The target was a DUF2795 domain-containing protein from Intrasporangiaceae.

Target sequence: MTDEEVRRMTMVHPAPGTTGDRADGSLAADLADLRLVLADQSFPARQDDLIAACLGRGTPSRLCCRLAKLSREAVYDDLGQVLADVEAAALATG

Starting minibinder sequence: SNEEEEEELERYERILERLFRKIRKVFKKIKRRIRKAKENGEDEEEIRRLEKLLRKVIRIYSYVLFTMPNPEKILEEGEEIMKELEELEKEV

Predicted complex (target, then binder):
């Protein structure tokens, strides 16, 4: 196995992050998965649009559950804002 | 008793699984119908009707997702939600 092949494998599977990422391992993994699921989402978007996108891709309901905690009234301008609110909602519930 | 609690949990899981399966089915059916309506040049009024049905299914899904951590609520409301989904499906 060449060094280039090892780098490629490492790049495909990001190393576990900081101690904070380990402390929120389930949340960090879910945020990464949601980023992939919503990569092609058009903005501005509301909760219903995000949940519809997840339904359309056959996303596991556990991930969709994260979006169900968002405000129905919020209008998001980009994916970063969505993921920030998902993280905030998860941390607030402990 | 433990047996009663296990049976209630199994009932909750069955109801929740049925709800998610039906939601996905109706959602896909509506999406296909909207795609066909647009391809066929159907009236904008009919397309808006179908989009309203789609929003109703998405809102039901959101409610079930929000409610699923409360098994008592799912056990209580699940059959009425299923009936609502069946009625929506008839309108597609």
């Amino acid at each position: 196995m060449t060094d280039e092949e090892v780098r490629r494998m490492t790049m495909v599977h990001p190393a576990p992050g900081t101690t904070g990422d380990r402390a929120d391992g389930s949340l960090a993994a879910d945020l990464a998965d949601l980023r992939l699921v919503l990569a092609d989402q058009s903005f501005p978007a509301r909760q219903d649009d995000l949940i519809a996108a997840c339904l359309g891709r056959g996303t596991p309901s556990r991930l969709c559950c994260r979006l169900a905690k968002l405000s129905r009234e919020a209008v998001y301008d980009d994916l970063g804002q969505v993921l920030a609110d998902v993280e905030a909602a998860a941390l607030a519930t402990g | 008793s433990n047996e009663e609690e296990e049976e209630e949990l199994e009932r909750y899981e069955r109801i929740l699984e049925r709800l998610f399966r039906k939601i996905r089915k109706v959602f896909k059916k509506i999406k296909r119908r909207i795609r066909k309506a647009k391809e066929n040049g159907e009236d904008e009024e009919e397309i808006r009707r179908l989009e309203k049905l789609l929003r109703k299914v998405i809102r039901i899904y959101s409610y079930v997702l929000f409610t699923m951590p409360n098994p008592e609520k799912i056990l209580e409301e699940g059959e009425e939600i299923m009936k609502e989904l069946e009625e929506l499906e008839k309108e597609v």

Every structure here was computed rather than measured, so take each effect on binding as a prediction.

We began with Arg59Ile and Ser62Met, on the binder's second helix. Arg59 had formed a salt bridge with target Asp48 while sitting near the like charge of Arg72, and Ser62 had only grazed the target. The pair likely made a much looser binder than the starting design. Met62 rested against target Ala68, but Ile59 found no steady partner, and the binder shifted, losing its contacts with target Ser61. Removing the salt bridge may have cost it an anchor.

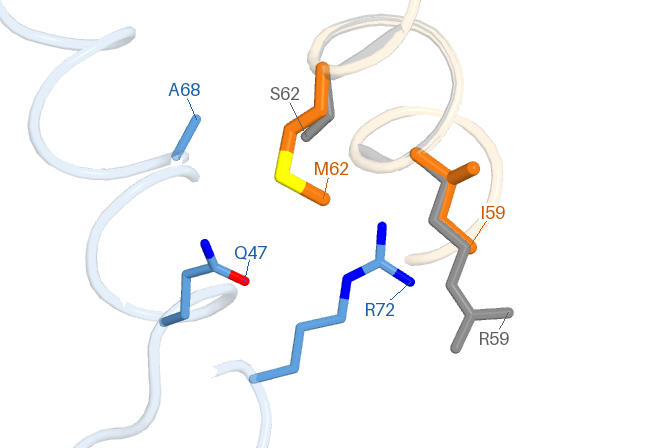
Arg59Ile and Ser62Met near target Gln47, Ala68 and Arg72, with old side chains gray, new ones orange and target residues blue. Throughout, dashed lines are the polar contacts of just the one model drawn; the text goes by what most predictions agree on, which may be fewer bonds.

Round two tried Phe20Leu and Ile58Arg. Phe20, on the first helix, had leaned on target Ser61, while Ile58, on the second, had nestled against Asp48, Ile51 and Ala52. With the starting design as the baseline, these edits sharply lowered predicted affinity. No reliable placement emerged. A long, charged arginine may have suited Ile58's snug site poorly, though either edit could have been responsible.

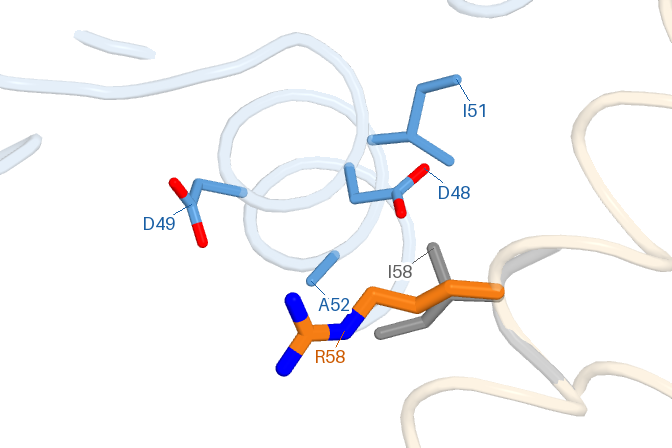
Ile58Arg overlaid on the earlier pose, beside target Asp48, Ile51 and Ala52.

Next came Ile23Trp and Tyr61Met. Binder Ile23 had touched target Leu55, and binder Tyr61 had lain across Ile51, Leu55 and Cys64. The prediction flagged a possible large loss of affinity. How this variant would sit was unclear. Tryptophan might have crowded the interface, and flexible methionine might have replaced a flat ring poorly.

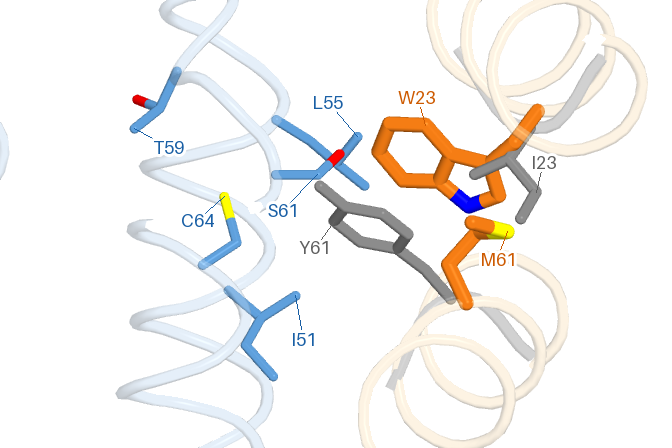
Tyr61Met and Ile23Trp overlaid on the earlier pose, near target Ile51, Leu55 and Cys64.

Round four paired Phe27Ile with Leu65Trp. The binder's Phe27 had covered target Ala52, Leu55 and Gly56, and its Leu65 had fitted among Ser61, Cys64, Cys65 and Ala68. This form was predicted to grip the target far less tightly. It had no dependable bound arrangement. Small target residues let a partner come close, so perhaps isoleucine covered too little surface or tryptophan needed too much room.

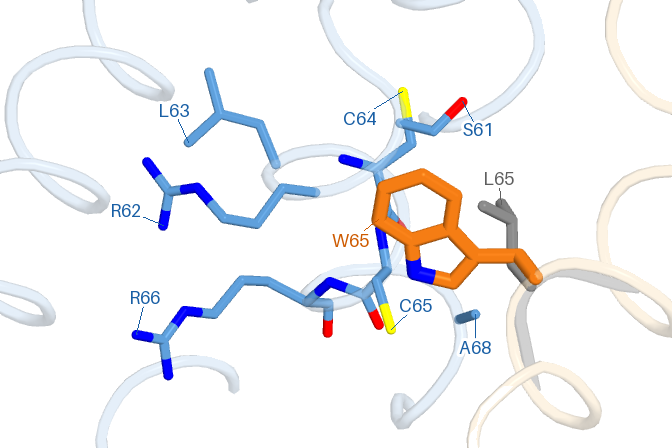
Leu65Trp overlaid on the earlier pose, among target Ser61, Cys64, Cys65 and Ala68.

Then we had Phe27Ala and Ser62Tyr, which replaced the binder's ring over target Leu55 and its small serine near Ile51 and Ala68. All told, the variant was expected to bind much more weakly. Its position on the target was again uncertain. Alanine would have offered little of the ring's hydrophobic surface, and tyrosine may have been too bulky for the serine's place.

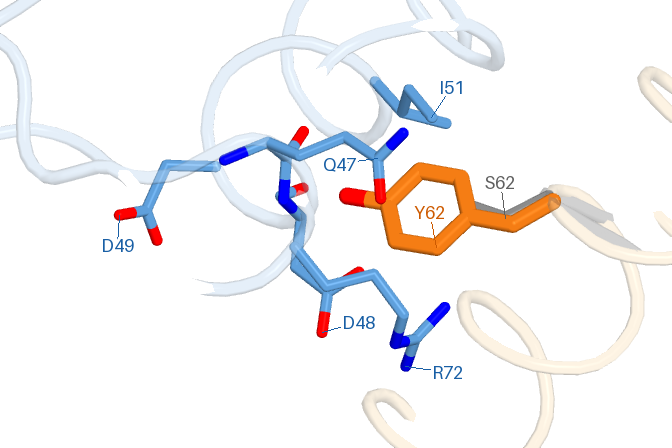
Ser62Tyr overlaid on the earlier pose, near target Gln47, Asp48, Ile51 and Arg72.

Round six brought Ile58Leu and Arg59Glu, the neighboring binder residues that had both contacted target Asp48. The takeaway was that predicted binding deteriorated badly. The binder moved, Leu58 kept only target Ala52, and Glu59 merely brushed Arg72. On the first helix, Ile23 left target Leu55 and Arg24 lost its hydrogen bond to Ser61. Reversing the charge probably turned attraction to Asp48 into repulsion, with little compensation from Arg72.

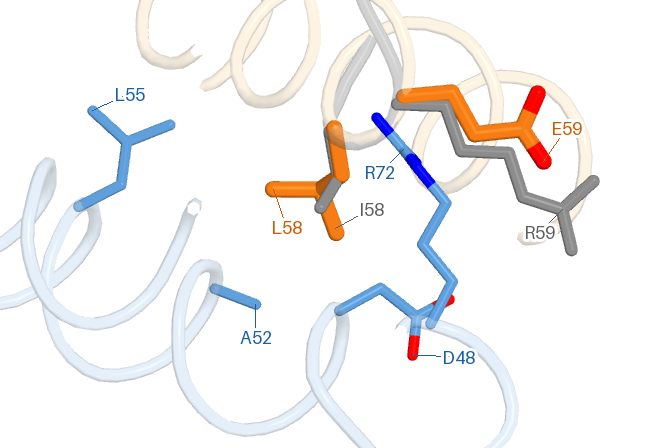
Ile58Leu and Arg59Glu, with the old binder overlaid on the new pose, near target Asp48, Ala52 and Arg72.

Phe20Gly and Tyr61His followed. The binder's Phe20 had rested on target Ser61, and its Tyr61 on the patch around Ile51 and Leu55. These edits likely made a far looser binder than the best design so far, still the original. No trustworthy complex formed in the prediction. Glycine tends to destabilize helices, and histidine is a smaller, more polar cover for a greasy patch, so either could have contributed.

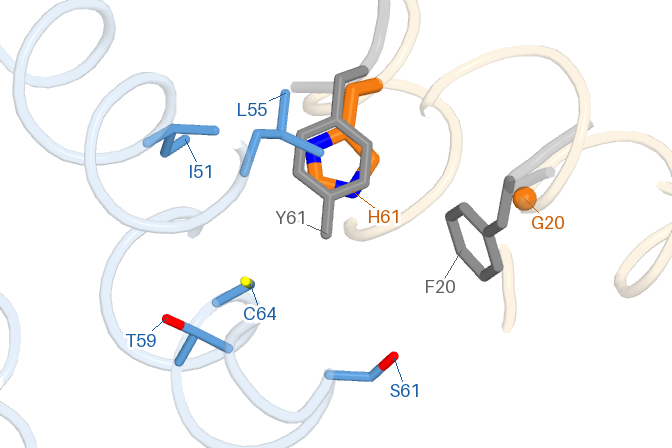
Tyr61His and Phe20Gly near target Ile51, Leu55, Ser61 and Cys64.

Round eight tried Tyr61Phe and Ser62Thr, removing the hydroxyl from the ring against target Ile51, Leu55 and Cys64 and enlarging the lightly engaged serine beside it. Predicted affinity stayed about at baseline, and the edits were not kept. Phe61 held the same partners and Thr62 reached target Ala68, although binder Arg24 lost its hydrogen bond to Ser61. This suggested that the ring mattered more than its hydroxyl.

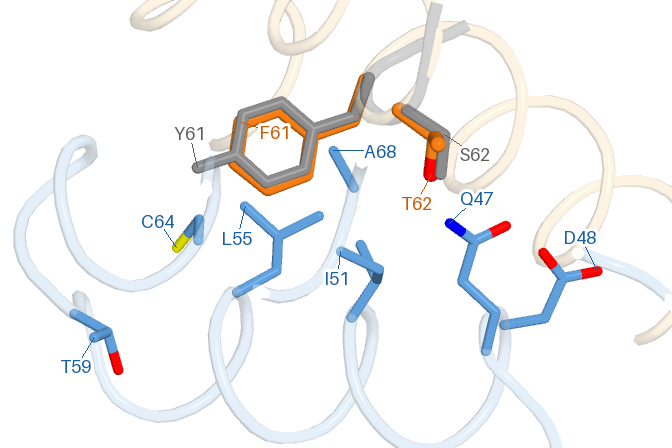
Tyr61Phe and Ser62Thr near target Ile51, Leu55, Cys64 and Ala68.

Next were Arg59Gly and Ser62Ile, replacing the binder's salt bridge to target Asp48 and its glancing serine contact. The prediction flagged a possible steep drop in affinity. Ile62 settled against target Gln47 and Ile51, but Gly59 hardly reached Arg72, and binder Ile23 came off Leu55. The added packing apparently could not offset the missing charge and a helix-weakening glycine.

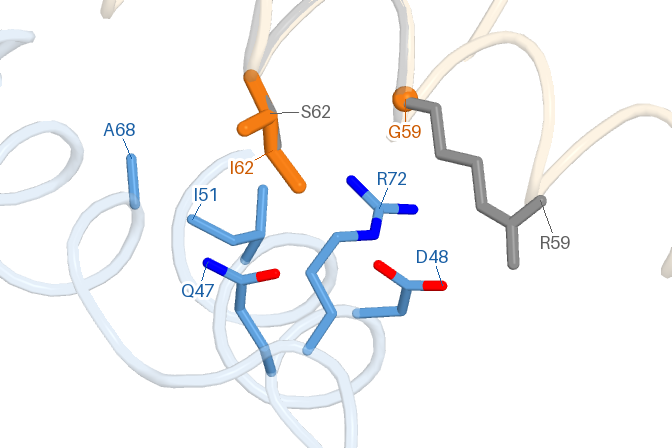
Ser62Ile and Arg59Gly, with the old binder overlaid on the new pose, near target Gln47, Asp48, Ile51 and Arg72.

Round ten made Glu17Asp and Phe20Asp on the binder's first helix. Glu17 had had no steady partner, and Phe20 had pressed on target Ser61. This form was predicted to grip the target more tightly, and it became the best design so far. Asp17 remained unengaged, while Asp20 hydrogen-bonded to Ser61. Binder Arg24 gained contact with target Leu55 and a hydrogen bond to the backbone of Thr59, as Ile23 let go of Leu55. A carboxylate plausibly suited the serine's hydroxyl better than a ring had, though the edits were made together.

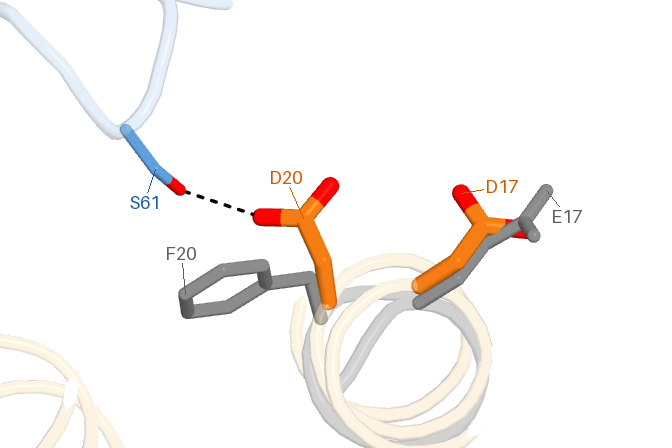
Phe20Asp and Glu17Asp, with target Ser61.

On that new background came Ile58Leu and Leu65Asn. Binder Ile58 had met target Asp48, Ile51 and Ala52, and Leu65 had filled the site around Cys64 and Ala68. All told, the variant was expected to bind far more weakly. Leu58 preserved its contacts, but Asn65 touched only target Cys65, the binder shifted, and Tyr61 lost a hydrogen bond it had been making to target Ser61. A polar amide in a largely nonpolar site seemed the likelier cause.

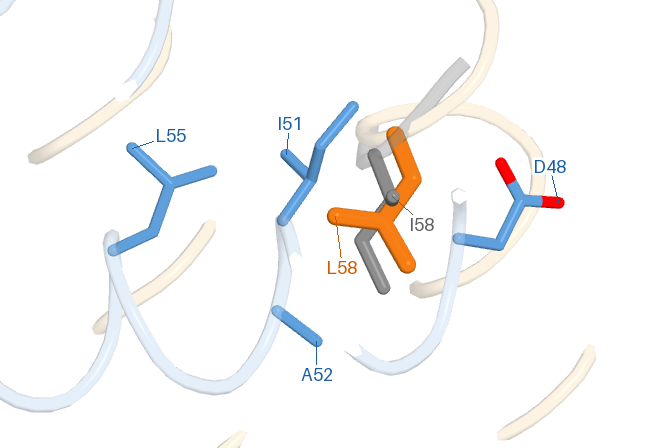
Ile58Leu beside target Asp48, Ile51, Ala52 and Leu55.

Round twelve combined Ser62Gly with Asn70Asp. Binder Ser62 had skimmed target Gln47, Ile51 and Ala68, while Asn70, in a loop, had made no lasting contact. The takeaway was that predicted binding held steady, so neither edit was carried forward. Gly62 still brushed Ile51 and Ala68, and Asp70 stayed free. Presumably neither original side chain had contributed much.

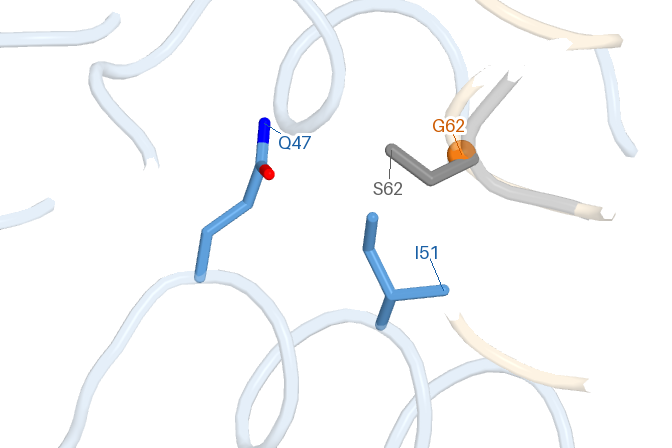
Ser62Gly near target Gln47 and Ile51.

Then came Arg24Ile and Arg59His. Binder Arg24 had lain against target Leu55 and hydrogen-bonded to Ser61 and the Thr59 backbone, while Arg59 had paired with Asp48. The edits likely made a much looser binder than the best design so far. Ile24 scarcely touched Leu55, and His59 scarcely touched Arg72. In the shifted complex, binder Ile23 met target Leu55 and binder Met68 met Cys65, but this packing apparently could not replace the arginines' polar links.

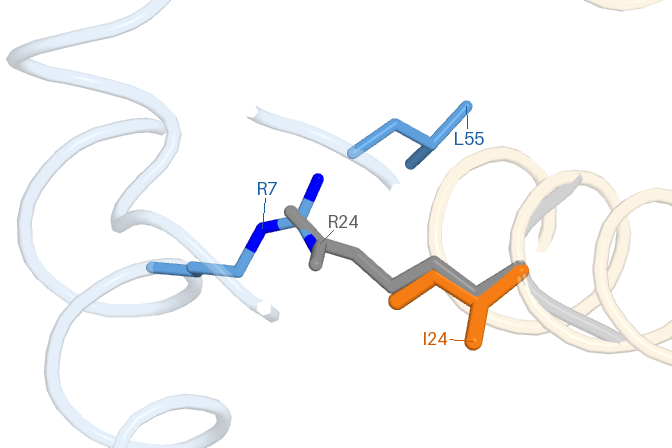
Arg24Ile, with the old binder overlaid on the new pose, and target Arg7 and Leu55.

Round fourteen tried Asp20Phe and Ser62Gly. The binder's Asp20 had hydrogen-bonded to target Ser61, and its Ser62 had made only faint contacts. Against the best design so far, the pair lowered predicted affinity. Phe20 leaned on Ser61 again, the binder moved, and Ile23 returned to target Leu55 while Arg24 lost its packing and hydrogen bonds. Since Ser62Gly had seemed harmless in round twelve, this pointed to Asp20 as the useful edit from round ten.

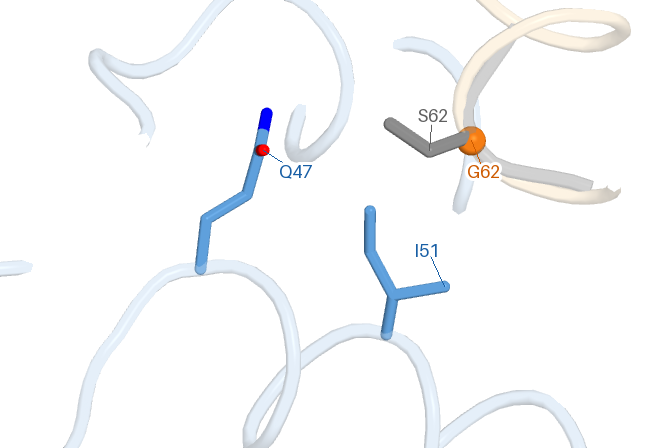
Ser62Gly beside target Gln47 and Ile51.

Ile58Val and Leu65Tyr came next, shortening the binder residue against target Ile51 and Ala52 and enlarging the one against Cys64 and Cys65. The prediction flagged a possible major loss of affinity. Val58 kept its partners, but Tyr65 left its site for target Pro16, and the repositioned binder met target His13 through Tyr12 and the backbone of Val64. The ring probably did not fit where leucine had.

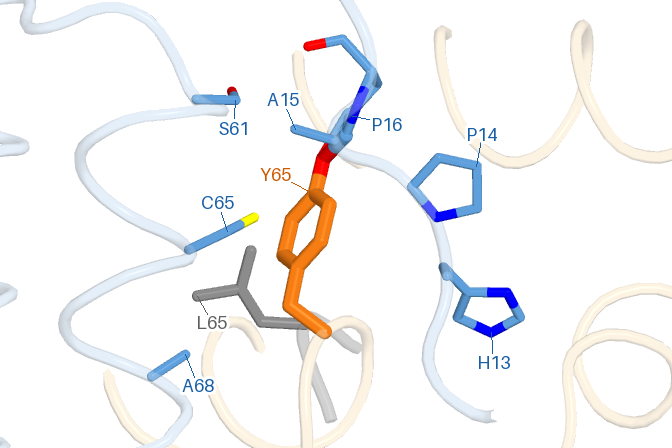
Leu65Tyr, with the old binder overlaid on the new pose, near target His13, Pro16, Cys65 and Ala68.

Round sixteen paired Ser62Ile with Phe66Arg on the binder's second helix. Both old residues had only grazed target Ala68, with the serine also near Gln47 and Ile51. This form was predicted to grip the target more tightly, and it became the best design so far. Ile62 sat against Gln47, Ile51 and Ala68, while Arg66 lay along Ala68 and hydrogen-bonded to its backbone. Both turned faint contacts into fuller ones, so the credit could not be divided. Unlike in round nine, Ile62 had Arg59 alongside it.

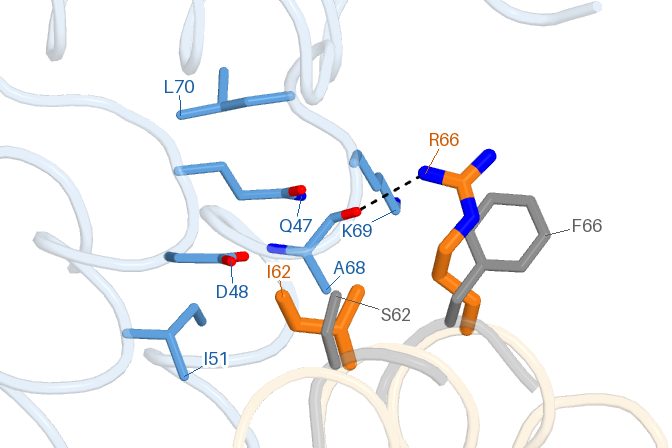
Ser62Ile and Phe66Arg near target Gln47, Ile51, Ala68 and Lys69.

Round seventeen made Arg59Lys and Leu65Asn. Binder Arg59 by then hydrogen-bonded to target Gln47 and rested against Arg72, besides pairing with Asp48, and Leu65 still sat among Ser61, Cys64, Cys65 and Ala68. All told, the variant was expected to bind much more weakly. Lys59 kept only the salt bridge, Asn65 kept only Cys65 and Ala68, and the binder shifted, breaking Tyr61's hydrogen bond to target Ser61. Asparagine again seemed a poor substitute, though lysine's lost contacts may also have counted.

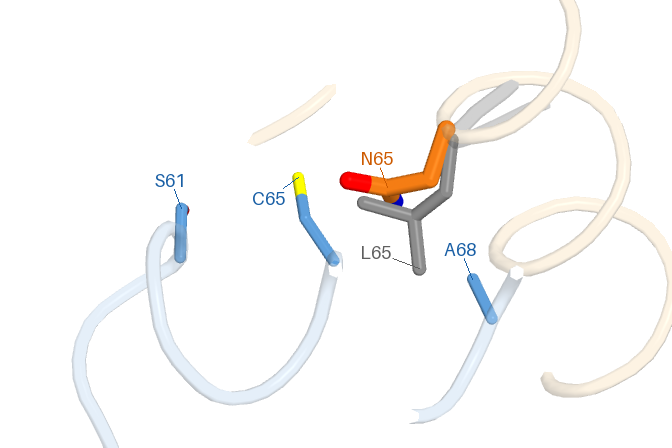
Leu65Asn, with the old binder overlaid on the new pose, near target Ser61, Cys65 and Ala68.

The best design overall was therefore the one from round sixteen, carrying Glu17Asp, Phe20Asp, Ser62Ile and Phe66Arg. It was predicted to bind far better than the start, with a confidently modeled interface.

Final sequence: SNEEEEEELERYERILDRLDRKIRKVFKKIKRRIRKAKENGEDEEEIRRLEKLLRKVIRIYIYVLRTMPNPEKILEEGEEIMKELEELEKEV

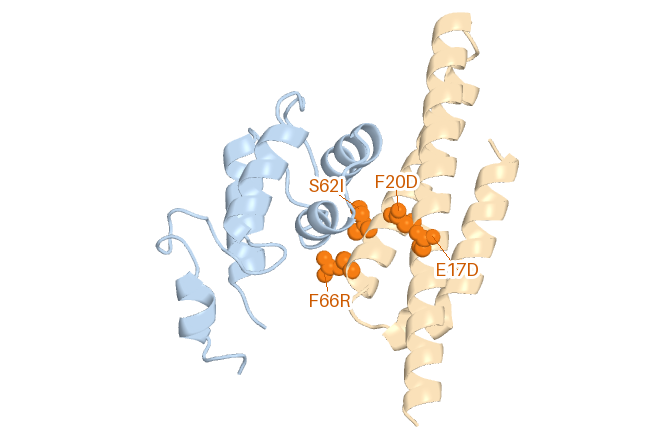
The final complex, with the target pale blue, the binder pale orange and side chains that differ from the start as orange spheres.

So what did this target want? The predictions favored a hydrophobic center: binder Phe27 over target Ala52, Leu55 and Gly56, Ile58 against Ile51 and Ala52, a tyrosine or phenylalanine ring at binder position 61, and Leu65 against target Cys64, Cys65 and Ala68. Around it they favored polar anchors, with binder Asp20 and Arg24 engaging target Ser61 and Arg59 pairing with target Asp48. Adding Ile62 and Arg66 together extended the contact around target Ala68.

The predictions argued against replacing Arg24 or Arg59, shrinking Phe27, changing Ile58, giving up the large ring at binder position 61, or putting a polar or aromatic residue at binder position 65. Because every edit came with a partner, those cautions were firmest at binder positions 59 and 65, where several different replacements all accompanied large predicted losses.